The starting design was a 65-residue minibinder that lay against its target, the UPF0102 protein KJ859_02245 from the Patescibacteria group, by way of one strand and two helices. All structures and outcomes described here were computed, and binding was never measured.

Target sequence: MPNSKEIGEIGEEIARRYLEEKGYKILTKNFFKTANGLKIGEIDIVAQKQGVIIFFEVKTLSNGTRFAPESKINFQKQGKISKIAQIWLDENSVPQESLWQIDALAIVLDFCSRKARISHFQNI

Starting design: DEDDERYVSLVDFFKQYIAEYRRNADDEDDEEEDDALLDIFEEYADELSMDDDIIIFLYFLRRRR

Predicted structure:
């Protein structure tokens, strides 16, 4: 059975395909910044749809561990994500008036039923 | 929040990933062991255990990183 890191890797690839199938164009994966050797924040996926840039946080859990009800998924504090998103926008020379938002994807893997459940929370 | 369109088959997802991997593979990086695993997965994915499907998927995921 996969460990917690492997569960996250499976979930991030499921998220990528889900977003592509929904018409998002993937711009960046696993964007992060460090200060003094410490990671100060990260964004799992940066994508674009219909001229809007969307910053995704992806959290993946396995139902097979009984620690994985969706209500227990914790996402990064919004201020932390917003700071990293601003850095990405600056580095990519995105105009200040451009529309962007932060979304979350919660992915629950059920290896017994061989299914994944994807929940998309927009503009968090 | 319980929409059936939000459920994804894990086996179908793994199959799609492997097909994408094979389409995008660099010819210079092809190894005979990898081709054999890809052949087995493409033919037998629905008959393998979930554990075996995951092992093969993760093997190829990590080679793309």
């Amino acid at each position: 059975m996969p460990n917690s890191k492997e569960i996250g890797e499976i979930g991030e690839e499921i998220a990528r395909r889900y977003l592509e199938e929904k018409g998002y164009k993937i711009l960046t994966k696993n964007f992060f910044k460090t200060a003094n050797g410490l990671k100060i924040g990260e964004i799992d996926i940066v994508a674009q749809k219909q001229g809007v840039i969307i910053f995704f946080e992806v959290k993946t859990l396995s139902n097979g561990t009984r620690f994985a009800p969706e209500s227990k998924i914790n996402f990064q504090k919004q201020g932390k994500i917003s700071k990293i998103a601003q850095i990405w926008l600056d580095e990519n020379s995105v105009p200040q008036e451009s529309l962007w938002q932060i979304d979350a994807l919660a992915i629950v893997l059920d290896f017994c039923s061989r299914k994944a459940r994807i929940s998309h929370f927009q503009n968090i | 929040d319980e929409d059936d369109e939000r459920y994804v088959s894990l086996v179908d997802f793994f199959k799609q990933y492997i097909a994408e991997y094979r389409r995008n593979a660099d010819d210079e990086d092809d190894e005979e062991e990898d081709d054999a695993l890809l052949d087995i997965f493409e033919e037998y994915a629905d008959e393998l255990s979930m554990d075996d499907d995951i092992i093969i998927f993760l093997y190829f995921l990590r080679r793309r990183r």

The binder's strand paired with a target strand, R6 and V8 forming backbone hydrogen bonds to target I118 and A116. In the first helix, binder L10 rested against target F111, R114 and K115, while F13, Q16, Y17 and E20 faced a target helix around E13 and R17. The third helix ran from binder M50, beside target F111, to R62, which formed salt bridges with target E6 and E9. Each variant was built on the best design so far and compared with it.

The first variant combined Y7W and F13W, and its predicted affinity was much lower. Binder Y7 had lain against target R117, and F13 against target E13, I14 and R17. With the tryptophans, the binder could not be placed reliably. The larger rings may not have fitted, although neither substitution was tested alone.

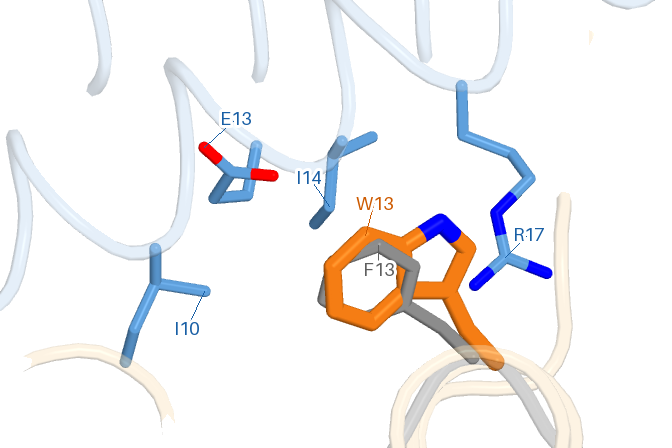
F13W beside target I10, E13, I14 and R17, with the old side chain in gray, the new one in orange and target residues in blue. Here and below, any dashes link polar atoms that lie close in one sampled model; some don't hold up in repeat predictions, and the text doesn't count them.

D4G, in the binder's strand, was predicted to be harmless but brought no clear gain. The aspartate had made no steady contact, whereas the glycine formed a backbone hydrogen bond with target H120. Glycine's flexibility may have offset the added bond, and D4 was retained.

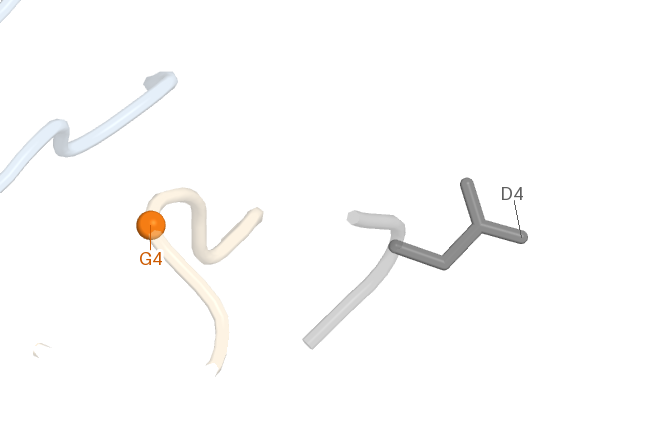
D4G, with the old binder laid onto the new pose and no target residue near enough to be drawn.

I54V, in the third helix, was expected to reduce affinity sharply. The isoleucine had touched target P2 and F111, and shortening it left no dependable model of the complex. Since valine is also nonpolar and branched, the site probably needed the reach of isoleucine's extra carbon.

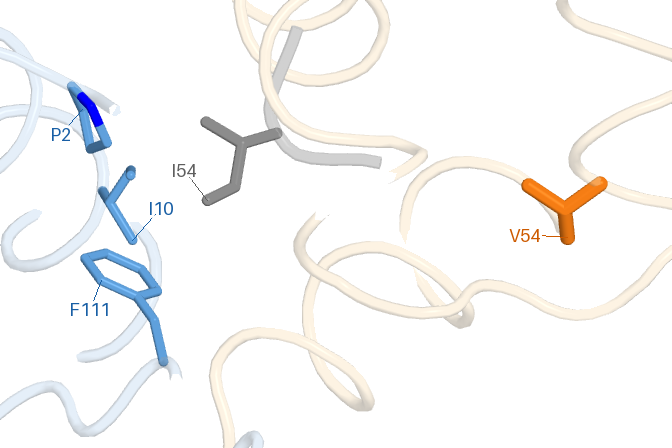
I54V laid onto the earlier design's pose, with target P2, I10 and F111.

The calculation strongly disfavored V11E in the first helix. The valine had only grazed target R114, and a glutamate might have paired with that arginine, yet the variant found no well-defined position on the target. So marginal an original contact did not explain the loss.

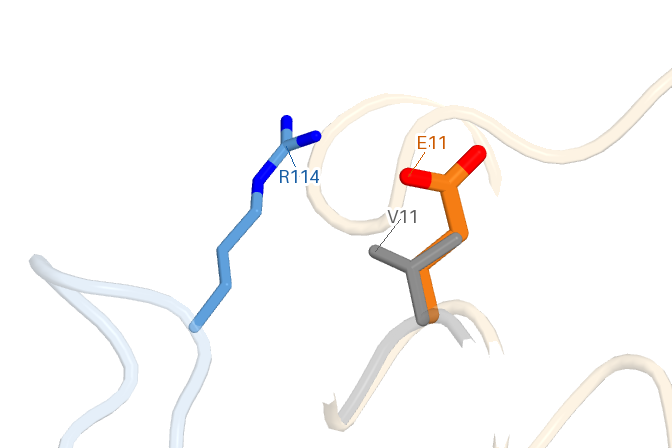
V11E next to target R114.

M50D and F57V, made together in the third helix, were predicted to be very harmful. Binder M50 had leaned on target F111 and R114, and F57 had covered target I10 and E13. The variant's placement was uncertain. One substitution introduced a charge near an aromatic ring and the other removed nonpolar bulk, so either could have been responsible.

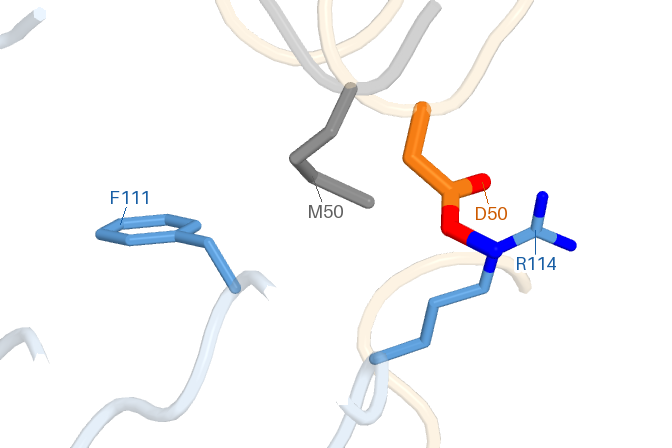
M50D with target F111 and R114.

With L10E, the modelled interface deteriorated severely. Binder L10 had nestled against target F111, R114 and K115 while its backbone bonded to that of R114, and no convincing arrangement survived the substitution. Glutamate can make the same backbone bond, so the likelier problem was the cost of drawing a charged side chain out of water into a site suited to leucine.

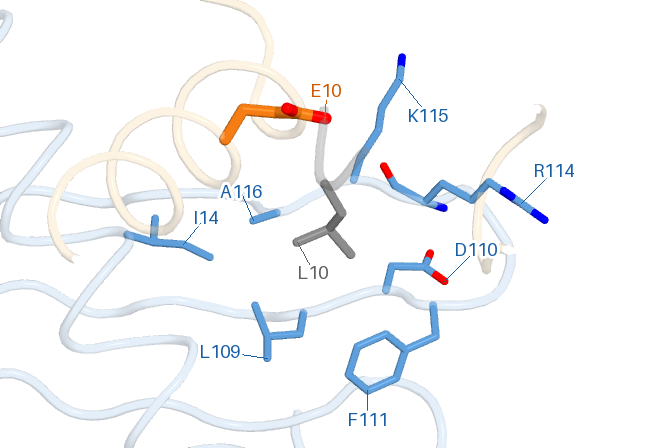
L10E laid onto the earlier design's pose, among target residues including L109, F111, R114 and K115.

Predicted affinity was also far lower for F13N. The binder's phenyl ring had spanned target E13, I14 and R17, and with asparagine the complex could not be modelled with confidence. Glutamate and arginine have nonpolar stems beneath their charged tips, and with I14 these plausibly formed a surface that a small polar amide could not cover.

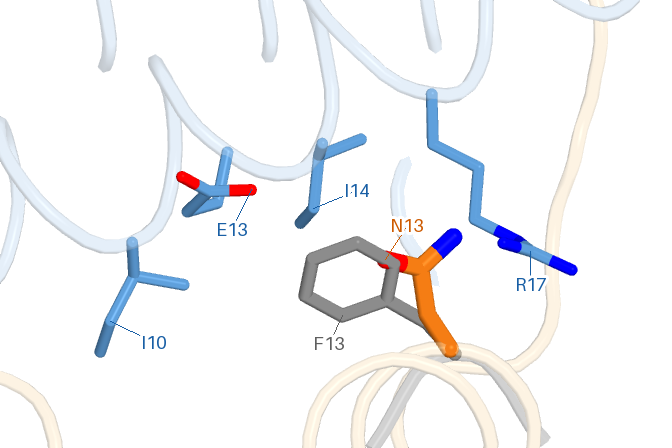
F13N facing target I10, E13, I14 and R17.

M50R was heavily disfavored by the calculation. Methionine had contacted target F111 and R114, whereas the arginine variant had no reliable pose. Repulsion from target R114 may have contributed, but the earlier aspartate variant, though it carried a second substitution, was consistent with a broader preference for an uncharged side chain here.

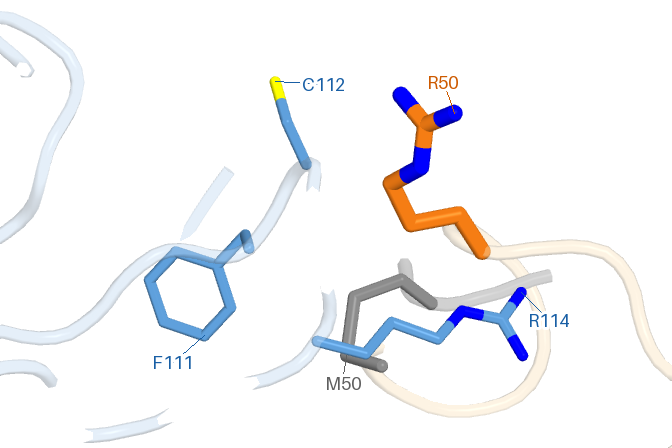
M50R near target F111, C112 and R114.

L61M, late in the third helix, was expected to reduce affinity. Leucine had touched both E9 and E13 of the target, while methionine kept only the E9 contact. The forked end of leucine seemed better shaped than a flexible, unbranched chain to bridge these adjacent turns of the target helix.

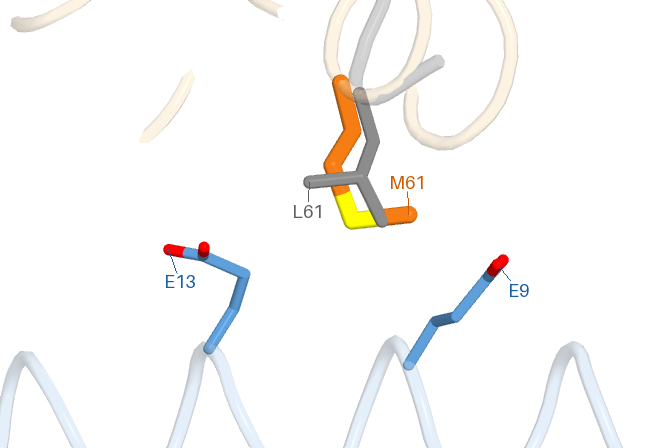
L61M against target E9 and E13.

Pairing V8R with F57N gave a much lower predicted affinity. Binder V8 had sat against target I118, and F57 against target I10 and E13, but the variant's contacts could not be established. Both substitutions brought polar groups toward a target isoleucine, probably at the expense of hydrophobic packing, and their effects could not be separated.

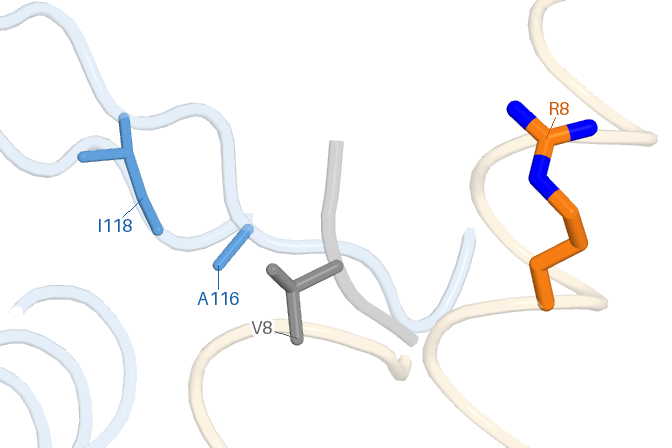
V8R laid onto the earlier design's pose, with target A116 and I118.

L10I with R62D was predicted to be harmful. The new isoleucine kept the leucine's contacts and added target L109 and A116, but the aspartate lost the arginine's salt bridges to target E6 and E9. Binder F57 also lost contact with target E13, and binder R64 approached the like-charged target R16. Reversing the charge beside an acidic patch was the more evident cause, although L10I could not be judged separately.

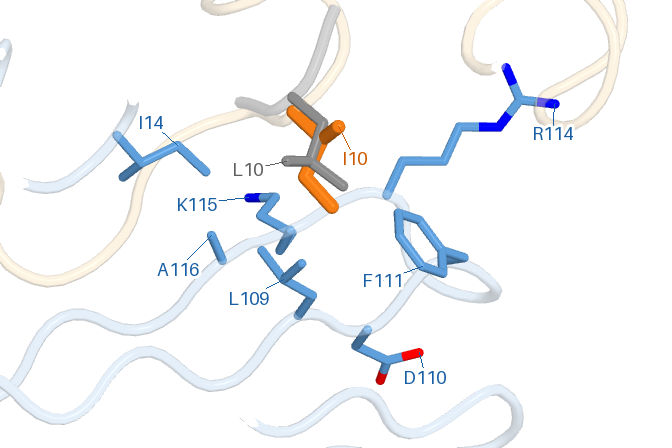
L10I among target residues including L109, F111, R114, K115 and A116.

V8I, in the strand, was expected to enhance affinity. Isoleucine preserved the backbone hydrogen bond to target A116 and the contact with I118, and it also packed against target I14 and A116. Its extra carbon apparently filled nonpolar space between the target's helix and strand. Farther away, binder E2 gained a hydrogen bond to target S119 and contacts with S119 and F121. This variant became the best design so far.

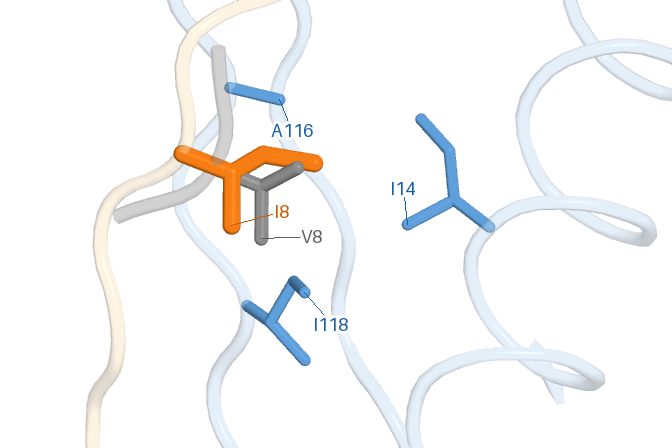
V8I with target I14, A116 and I118.

When D1G and L61I were added to that design, the modelled interface deteriorated. The binder's first residue merely brushed the target, at F121 before and Q122 afterward. At position 61, isoleucine lost the leucine's contacts with target E9 and E13, and the separation of binder R6 from the like-charged target K22 did not compensate. Taken with L61M, this suggested that leucine's shape mattered, though D1G may have contributed.

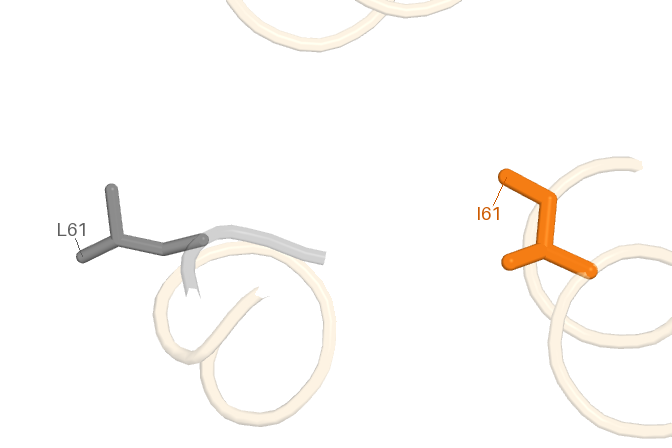
L61I, with the old binder laid onto the new pose and no target residue within drawing distance.

S9D, at the end of the binder's strand, lowered predicted affinity greatly. Serine had lightly touched target R114, and aspartate made only glancing contact with R114 and K115, without a salt bridge. Binder V11 settled against target R114, while binder Q16 lost its hydrogen bond and packing with target R17. The first helix may have shifted, since the contacts at position 9 alone did not account for the result.

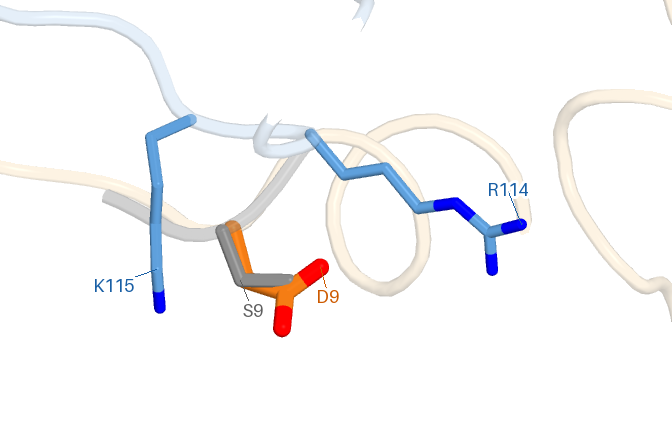
S9D beside target R114 and K115.

Q16E and Y17F, in the first helix, were together favored by the calculation. Binder E16 still lay against target R17, though without the glutamine's hydrogen bond, and binder F17 kept the tyrosine's contact with target E13. Among like charges, binder R6 moved away from target K22 while binder E20 drew near target E13. Attraction between the new glutamate and the arginine, or removal of a hydroxyl that had no target partner, might have helped, but the contacts did not settle the cause. Both substitutions were carried forward with V8I.

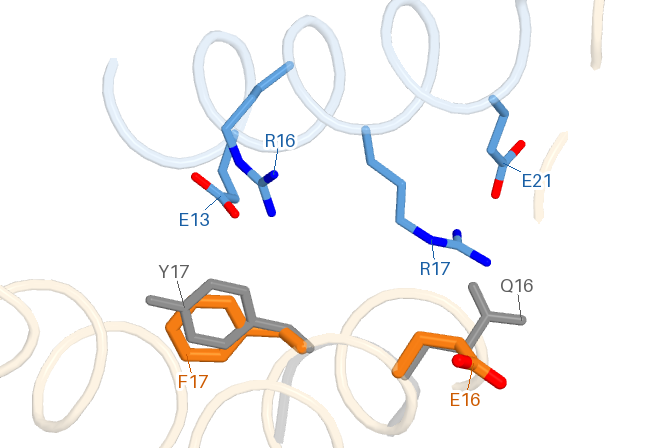
Q16E and Y17F opposite target E13, R16, R17 and E21.

With E2S and I8F, the modelled interface improved. In the binder's N-terminal loop, E2 had by then only skimmed target H120 and F121, whereas serine rested on S119 and F121. Binder F8 kept the isoleucine's partners, target I14, A116 and I118, along with the backbone bond. Elsewhere, binder V11 gained contact with target R114 and binder R6 lost contact with target Y18. The ring may have filled the nonpolar space more completely, extending the trend from V8I, but the gain belonged to the pair, and both entered the best design so far.

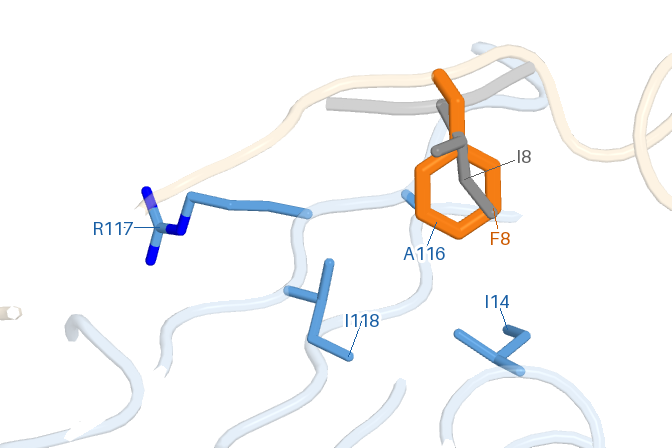
I8F with target I14, A116, R117 and I118.

L10T was predicted to be highly harmful. Threonine kept the backbone bond to target R114, added another hydrogen bond to that residue's backbone, and still touched R114, K115 and A116, but it no longer reached F111. Binder M50 also lost contact with target R114, and binder D51 lost a hydrogen bond to the backbone of target M1. As with L10E, the result suggested that nonpolar packing mattered more here than an added polar group.

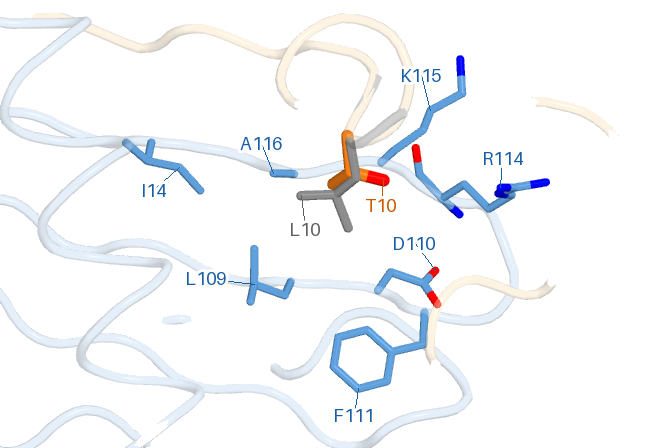
L10T among target residues including F111, R114, K115 and A116.

The best design overall therefore carried E2S, V8F (reached through V8I), Q16E and Y17F. Its predicted affinity was much higher than that of the starting design, and its interface was modelled with confidence. In that model, binder E16 formed a salt bridge with target R17, and the strand pairing extended to binder D3 and D4, both bonded to the backbone of target H120.

Final design: DSDDERYFSLVDFFKEFIAEYRRNADDEDDEEEDDALLDIFEEYADELSMDDDIIIFLYFLRRRR

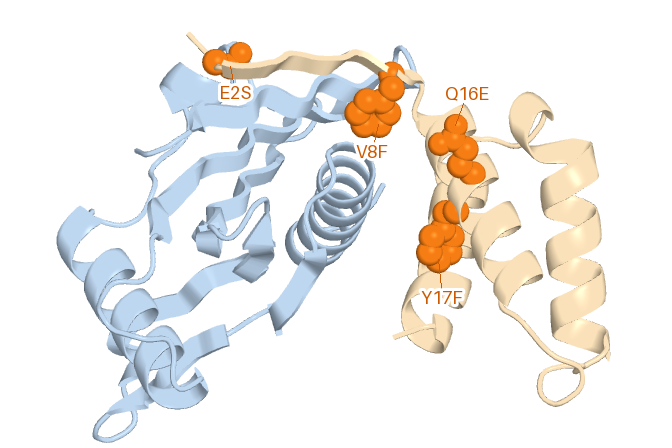
The whole final complex, with the target in pale blue, the binder in pale orange and the side chains that differ from the start as orange spheres.

Overall, the predictions favored a binder that paired its strand with the target's from A116 to H120 and set closely fitting nonpolar side chains alongside. Binder position 8 did better with a hydrophobic residue larger than valine, facing target I14, A116 and I118. Around target F111, the calculation preferred binder L10, M50 and I54. Along the target helix it preferred F13 and L61, and probably F57, which was changed only in combination. The favored design also matched charges, with binder R62 opposite target E6 and E9, E16 opposite R17 and E20 opposite R16 and R17, although none of these pairings was tested in isolation.

The predictions argued against charged or small polar residues at the nonpolar positions, against shortening I54 or reshaping L61, and against placing tryptophan at both positions 7 and 13. Acidic residues at binder positions 9 and 11 were also disfavored despite the nearby target R114, so an opposite charge in the vicinity was not enough to raise predicted affinity.